# Editing a minibinder against a Clostridium UPF0178 protein

A leucine on one helix of the UPF0178 protein HMPREF1092_02276, from Clostridium, lies at the heart of this binding site, with a glycine and an alanine close by and charged residues around the margins. The binder is a 94-residue helical miniprotein. Every structure and binding outcome here is computed, and none is measured.

Target sequence: MKIIIDGDACPSISKIELIGKKYGMLVEIFCDINHYIISDYAKVSVVDSGFQSVDMYVINNTKKDDIVVTQDFGVAALCLPKGAKVVNTNGQIYTNDNIDMLLEKRHISQKIRRAGGRMKGPKKRKSSDDKKLLENIEKIINKSNSY

Starting binder: SLFELFLKELAKLAKSLGPPSAKIFRQIKKKVVKIMKDGSDNGYSEEEVINRIQGVFFSAIKKHEPLDDPEGVIIARRLNEELLKIVKFVYENN

Folding the sequences together gives this model.
Amino acid sequence: MKIIIDGDACPSISKIELIGKKYGMLVEIFCDINHYIISDYAKVSVVDSGFQSVDMYVINNTKKDDIVVTQDFGVAALCLPKGAKVVNTNGQIYTNDNIDMLLEKRHISQKIRRAGGRMKGPKKRKSSDDKKLLENIEKIINKSNSY
Amino acid sequence: SLFELFLKELAKLAKSLGPPSAKIFRQIKKKVVKIMKDGSDNGYSEEEVINRIQGVFFSAIKKHEPLDDPEGVIIARRLNEELLKIVKFVYENN
């Protein structure tokens, strides 16, 4: 069991590494050569631009019971059938039971915003989003250890 | 052979699909068949075949996502699950 991070889109990577260290878990980070990440703890895999995206490296290296941190719905959708636990960077836990509903909710919310006319731009990420992400990673770890 | 058993199982899946799923299936079928034929001809492992099939479905999901087509995304995700089951079955029974 390891924590896999999509390094191109994940905030607070260093805090996630601390969780990995706390529980003695391997952390693997996949990143693009243009967004190179240096870590003393995590295994960093730099994806050369070419035939395979960072997202595909994450999917292909995901195994049963791994914890995947990603903002990408496609990564979540393809990691779940491998038996992985998936958390987005806002702390939402994706499961085989909820992923389709969460996609439809996002779709409906986008339609409502377009129909309502002018909207303010996307919200900036808050420090409370970091807390939720980290708490939910720990909850997944503790639940896996208890069976 | 791996390829012949795969085609048999793929045909069973195709018969079970309703119209929306059949439409998405037609978008990916040619690529998935080629991956399995190449895998059989060149002795690719189960993992290598699965990884290549995952690439087809990732592309399918990304094609439907910008079109605001959540049904297409959901169908592609579920077809991927069924294809992974077929590949695992084929490798276990050859």

The binder's third helix sets Gln54, Phe58 and Ile61 against that leucine, target Leu78. Its fourth helix lays Pro70, Val73 and Ile74 on target Leu103, while Arg77 and Arg78 form salt bridges with target Asp100. Each variant is compared with the parent, the best design up to that point.

## Q54L+E65R

With Q54L+E65R, computed binding goes down sharply. In the parent, Gln54 on helix 3 rests on target Ile59 and Leu78 and hydrogen-bonds to the Leu78 backbone, which a leucine side chain cannot do. Glu65, further along, only grazes target Phe73, and arginine reverses its charge. The variant has no reliable pose, and either edit could be responsible.

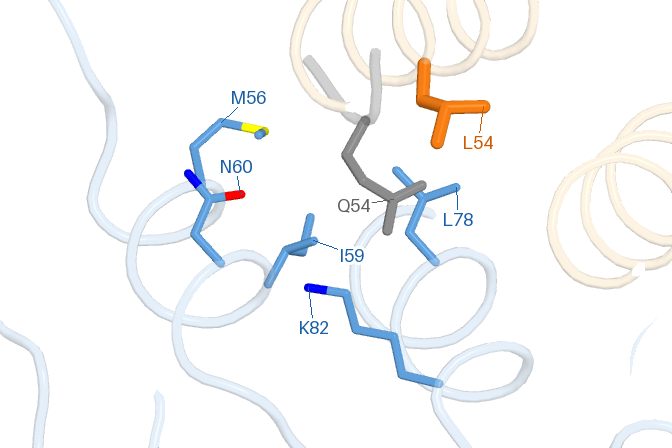
Q54L laid onto the parent's pose near target Ile59 and Leu78, with the old side chain gray, the new one orange and target residues blue. In every panel, a dashed line is a polar contact in that particular model; the text counts only contacts that most of the models share.

## F57W+I74R

F57W+I74R underperforms in silico. Binder position 57 just brushes target Leu78 with either ring. On helix 4, Ile74 lies against target Asp100, Leu103 and Glu104, whereas arginine forms salt bridges with the acids but leaves Leu103. Binder Ile61 also slips off target Gly74. The new charge pairs may not repay the lost nonpolar contact, though the edits cannot be separated.

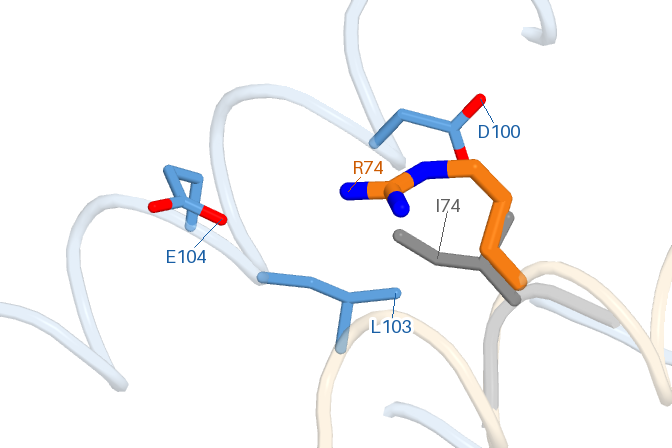
I74R with target Asp100, Leu103 and Glu104.

## Q54K+E81P

Q54K+E81P is expected to be a far weaker binder. Lysine replaces the amide that bonds to the target's Leu78 backbone and puts a positive charge near target Lys82. Binder Glu81 normally rests on target Pro81, and a proline in its place could distort helix 4. With no credible pose to inspect, both explanations remain conjecture.

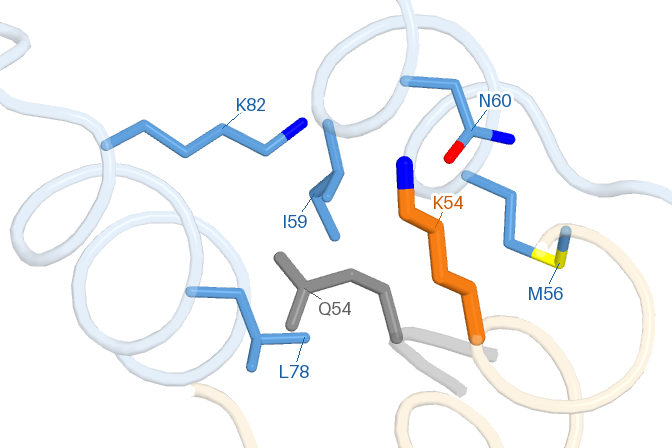
Q54K near target Ile59, Leu78 and Lys82.

## R77Y

R77Y is predicted to weaken binding. Binder Arg77 does two jobs: its long stem lies on target Ala77 and Ile99, and its charged tip pairs with target Asp100. Tyrosine keeps the packing but offers Asp100 only a neutral hydrogen bond, which suggests that the charge matters.

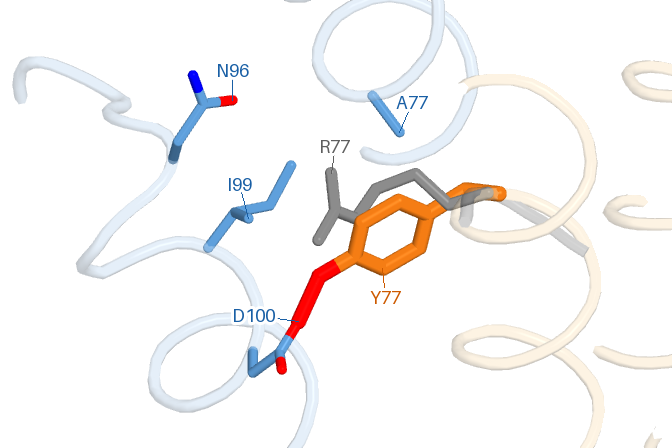
R77Y with target Ala77, Ile99 and Asp100.

## E47D+D68G

Computed binding goes up with E47D+D68G. Shortening Glu47 on helix 3 gives up its salt bridge with target Lys63. In the loop before helix 4, glycine removes Asp68's bridge to target Arg114 and most of its contact with target His107. Meanwhile, binder Leu84 settles onto target Pro81.

Exposed salt bridges often contribute little, and a more flexible loop might let the helices seat better, but the contacts do not establish which edit helps. Both are carried forward in the new parent.

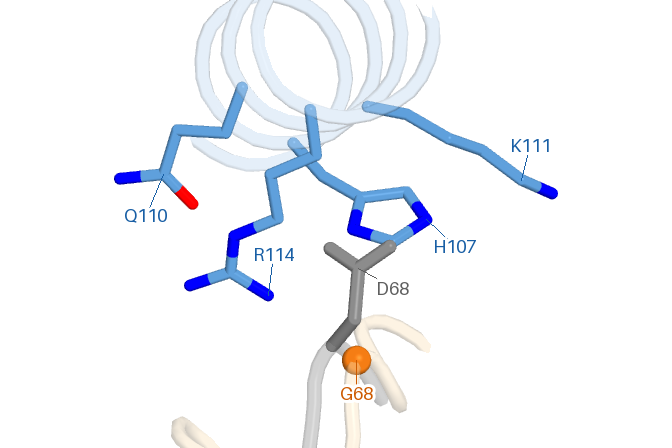
D68G with target His107 and Arg114.

## R77M+R78V

R77M+R78V is computed to be highly unfavorable. Both binder arginines pair with target Asp100 in the parent, and neither methionine nor valine can complement that acid. Valine is also a poor helix former. No dependable pose emerges, plausibly because Asp100 loses its partners, although each edit's share is unknown.

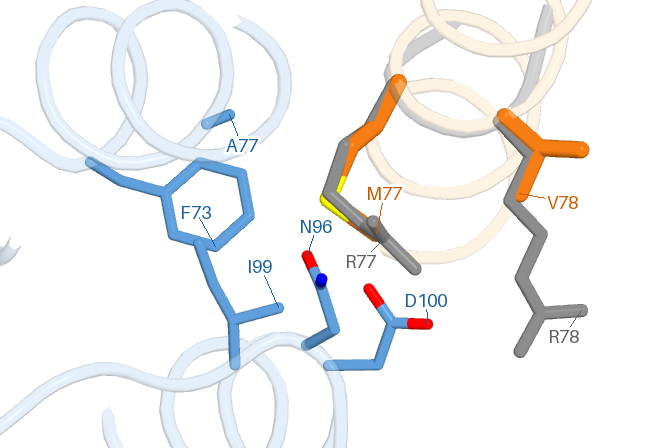
R77M+R78V laid onto the parent's pose near target Ala77, Ile99 and Asp100.

## E65M

E65M underperforms the parent by a wide margin in silico. In the current parent, binder Glu65 forms a salt bridge with target Arg106, despite sitting near the like-charged target Asp72. Methionine trades that bridge for packing on target Phe73, and binder Ile61 loses contact with target Gly74. The acid may therefore help hold this end of helix 3 in place.

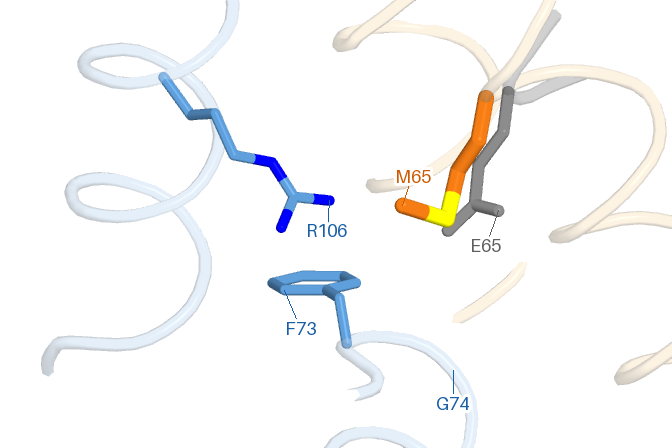
E65M with target Phe73, Gly74 and Arg106.

## F58Y+I74K

F58Y+I74K is expected to be a weaker binder. Phe58 on helix 3 nestles among target Asp55, Met56, Ile59, Gly74 and Leu78; tyrosine adds a hydrogen bond to Asp55 but leaves Gly74. Lys74 on helix 4 keeps isoleucine's neighbors and pairs with target Glu104.

Elsewhere, binder Glu71 comes close to that same acid, Gln54 stops packing on target Leu78, and Leu84 lifts off target Pro81. These shifts may outweigh the new polar bonds.

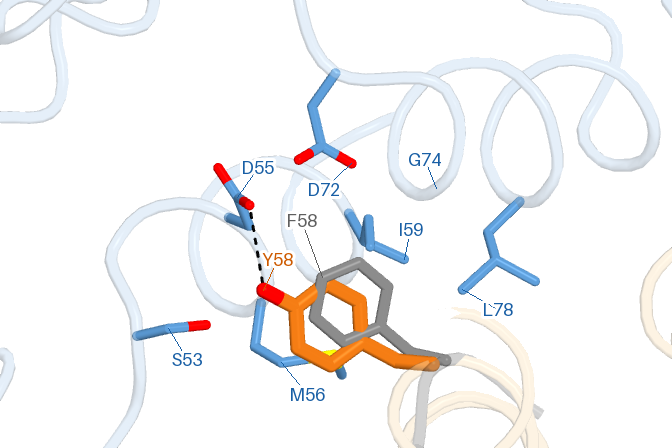
F58Y with target Asp55, Met56, Ile59, Gly74 and Leu78.

## G55Y

G55Y leaves computed binding essentially unchanged. Binder Gly55 on helix 3 hardly reaches target Met56, while tyrosine lies against it. There seems to be room for a ring here but little reward for one, and the parent keeps glycine.

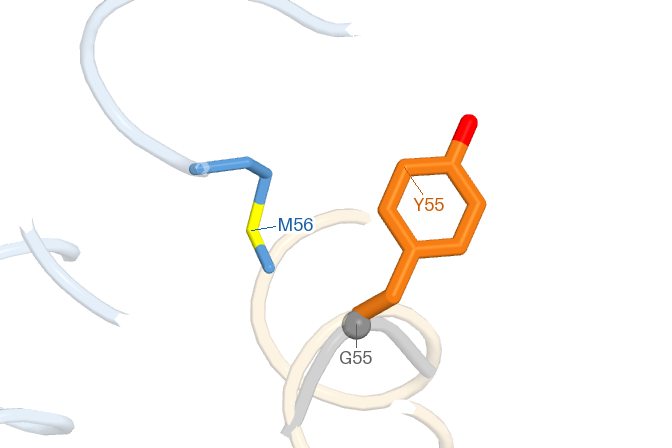
G55Y with target Met56.

## P70V

P70V is predicted to strengthen binding. Near the start of helix 4, Pro70 touches target Leu103 and His107. Valine keeps those contacts and also reaches target Glu104. Its branched side chain probably fits this stretch of target helix more fully, and it restores a backbone NH that proline lacks. The edit joins E47D+D68G in the new parent.

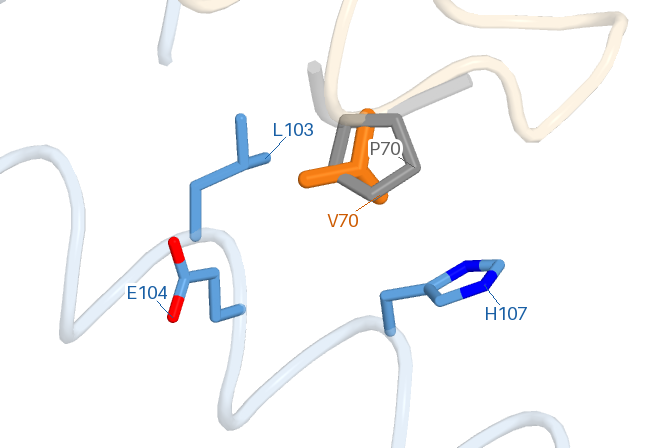
P70V with target Leu103, Glu104 and His107.

## R77Y on the Val70 parent

On this parent, R77Y lowers computed binding. The ring still covers target Ala77 and Ile99, but the salt bridge to target Asp100 disappears with no hydrogen bond in its place.

Helix 3 contacts change too. Binder Gln54 moves from target Leu78 to Lys82, Asn51 loses its hydrogen bond to that lysine, and Ile61 gains contact with Leu78. Losing the charge pair remains the simplest explanation.

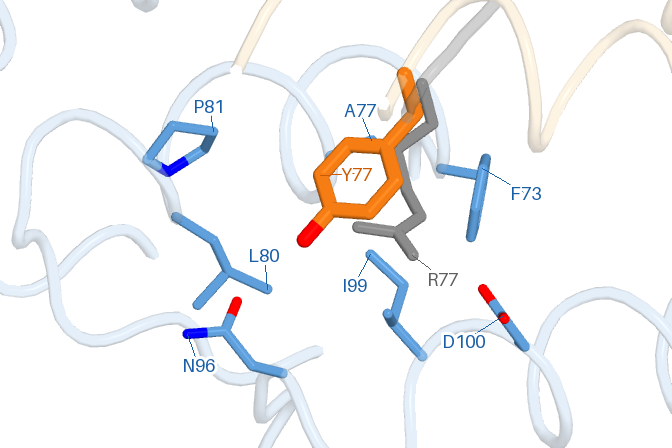
R77Y with target Ala77, Ile99 and Asp100.

## F58Y

F58Y alone performs about as well as the parent in silico. The hydroxyl again bonds to target Asp55 as the ring leaves target Gly74, and binder Ile61 takes over from Gln54 in packing on target Leu78. Gains and losses appear to cancel, so Phe58 stays. This result points toward I74K as the cost in the earlier pair, although the parent has since changed.

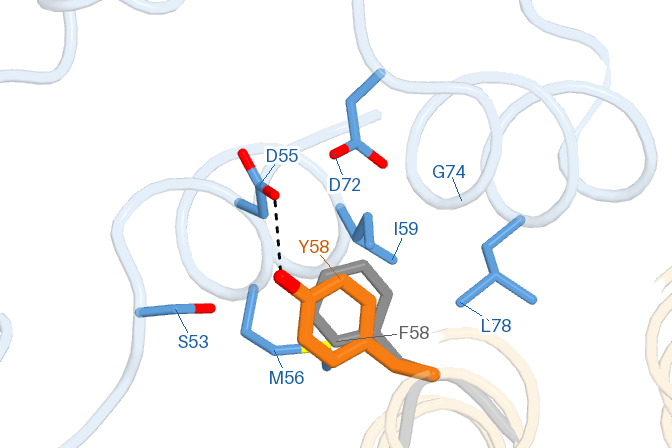
F58Y with target Asp55, Met56, Ile59, Gly74 and Leu78.

## Q54N+V73M

Q54N+V73M is computed to be roughly neutral. The shorter Asn54 gives up target Leu78, including the backbone hydrogen bond, and touches target Ile59 instead. On helix 4, Met73 covers target Phe73 and Leu103 as valine does, and binder Ile61 also reaches Phe73. The hydrogen bond thus seems dispensable, at least alongside V73M. Neither edit is kept.

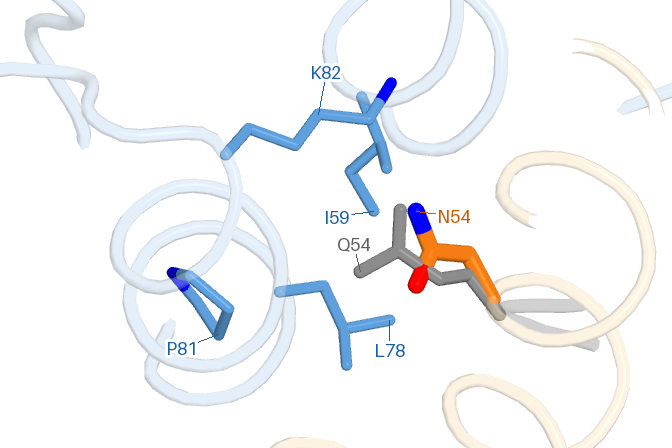
Q54N with target Ile59 and Leu78.

## I61T

Computed binding drops steeply with I61T. Binder Ile61 on helix 3 lies over target Gly74, where the absence of a side chain lets a nonpolar group approach the backbone. The smaller threonine scarcely reaches it. The edit probably leaves a gap and places a hydroxyl in nonpolar surroundings.

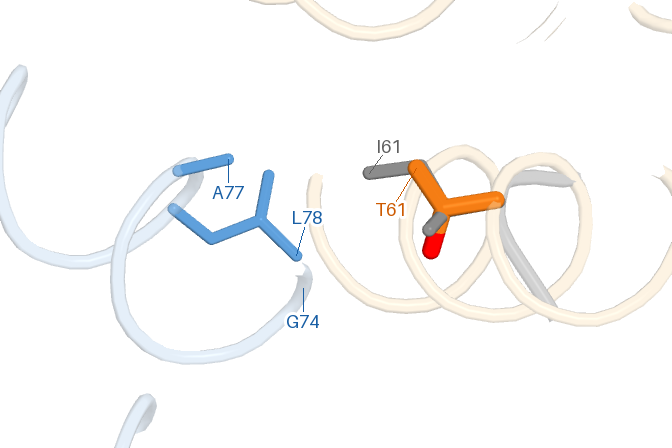
I61T with target Gly74, Ala77 and Leu78.

## F58Y+R77Y

F58Y+R77Y is predicted to weaken binding. Binder Tyr58 bonds to target Asp55 but loses target Ile59 and Gly74, and Ile61 again replaces Gln54 in packing on target Leu78. Binder Tyr77 adds contact with target Phe73 and exchanges the Asp100 salt bridge for a hydrogen bond. Given how each edit fares alone on this parent, R77Y is the likelier cause.

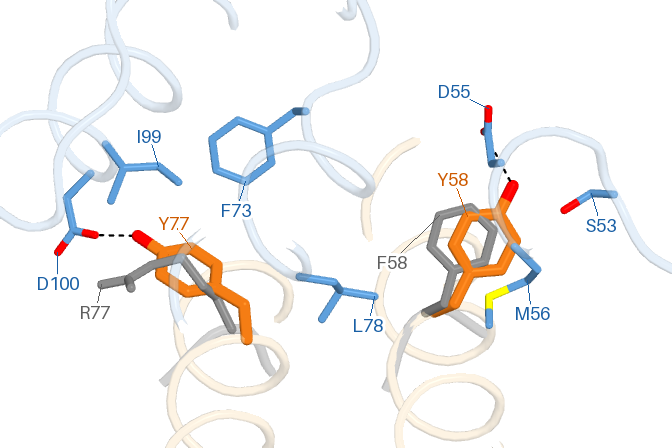
F58Y+R77Y with target Asp55, Met56, Phe73, Ile99 and Asp100.

## I74K

I74K alone is computed to be unfavorable. Like isoleucine in this parent, the binder's lysine lies against target Asp100 and Glu104, and it adds a salt bridge to Glu104. The contacts do not explain the decline. Perhaps a compact nonpolar side chain fits better than a flexible, charged one that must shed water to bind.

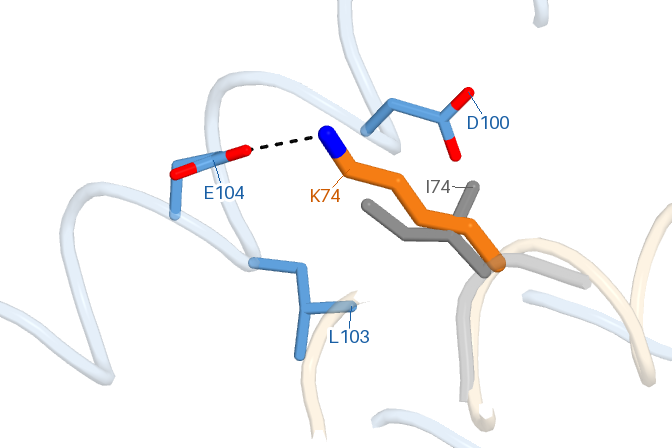
I74K with target Asp100, Leu103 and Glu104.

## I61F+R77Y

I61F+R77Y is expected to be a much weaker binder. Binder Phe61 spreads from target Gly74 onto Ala77 and Leu78, while Phe58 loses Gly74. Binder Tyr77 reaches target Pro81 and hydrogen-bonds to target Asn96, leaving Asp100. The decline exceeds that of R77Y alone, so the ring at 61 may crowd the interface, at least in this combination.

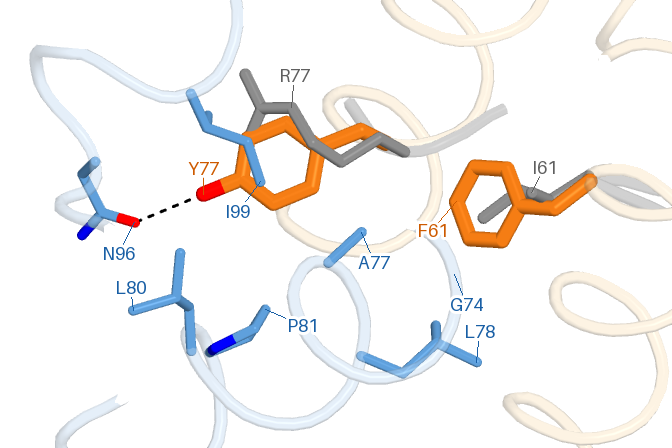
I61F+R77Y with target Gly74, Ala77, Leu78, Pro81 and Asn96.

## Q54W+G55F

Q54W+G55F greatly underperforms in silico. Tryptophan replaces the binder glutamine that fits against target Leu78, and phenylalanine replaces the glycine near target Met56. No trustworthy pose results. Since position 55 tolerates tyrosine, the bulk of Trp54 is the stronger suspect, though it is never tested alone.

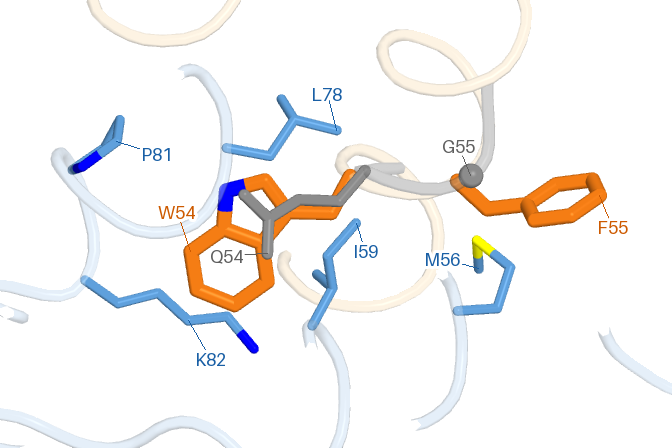
Q54W+G55F near target Met56, Ile59 and Leu78.

## The resulting design

The best design overall carries E47D+D68G+P70V. It is predicted to bind far more strongly than the starting design, with a confidently modelled interface.

Final binder: SLFELFLKELAKLAKSLGPPSAKIFRQIKKKVVKIMKDGSDNGYSEDEVINRIQGVFFSAIKKHEPLGDVEGVIIARRLNEELLKIVKFVYENN

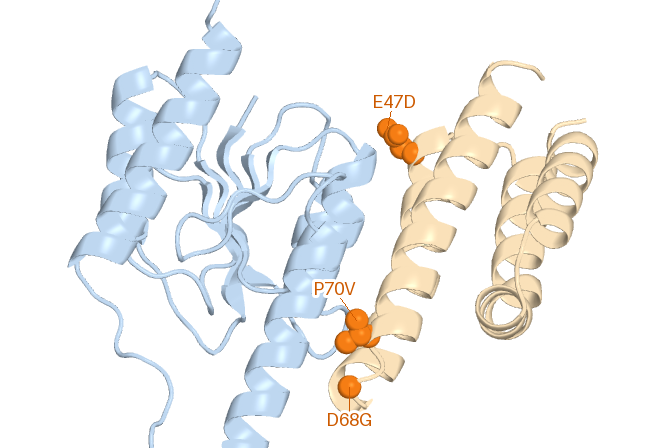
The final complex, with the target pale blue, the binder pale orange and the side chains that differ from the start as orange spheres.

## What this target wants from a binder

The predictions favor a closely fitted nonpolar center. On binder helix 3, that means phenylalanine, or equally tyrosine, at 58 against target Met56, Ile59 and Leu78, and isoleucine at 61 over target Gly74. On helix 4, it means Val70, Val73 and Ile74 along the surface formed by target Phe73, Asp100, Leu103, Glu104 and His107. At binder position 54, beside target Leu78, only the amides glutamine and asparagine appear in well-performing designs, though every replacement there comes with a second edit.

Around that center, the predictions favor particular charges: binder Glu65 facing target Arg106, and Arg77, accompanied by Arg78, facing target Asp100. Binder Lys62 also pairs with target Asp72, but its contribution is untested. The outlying salt bridges from binder positions 47 and 68 appear expendable, with aspartate and glycine preferred there as a pair.

The computed outcomes argue against removing the charge at binder position 65 or 77, introducing a positive charge at 74, or making 61 smaller and polar. Large rings at 54 or 61 are also suspect. On this surface, an added contact counts for little in the predictions unless the existing packing and key charge pairs survive it.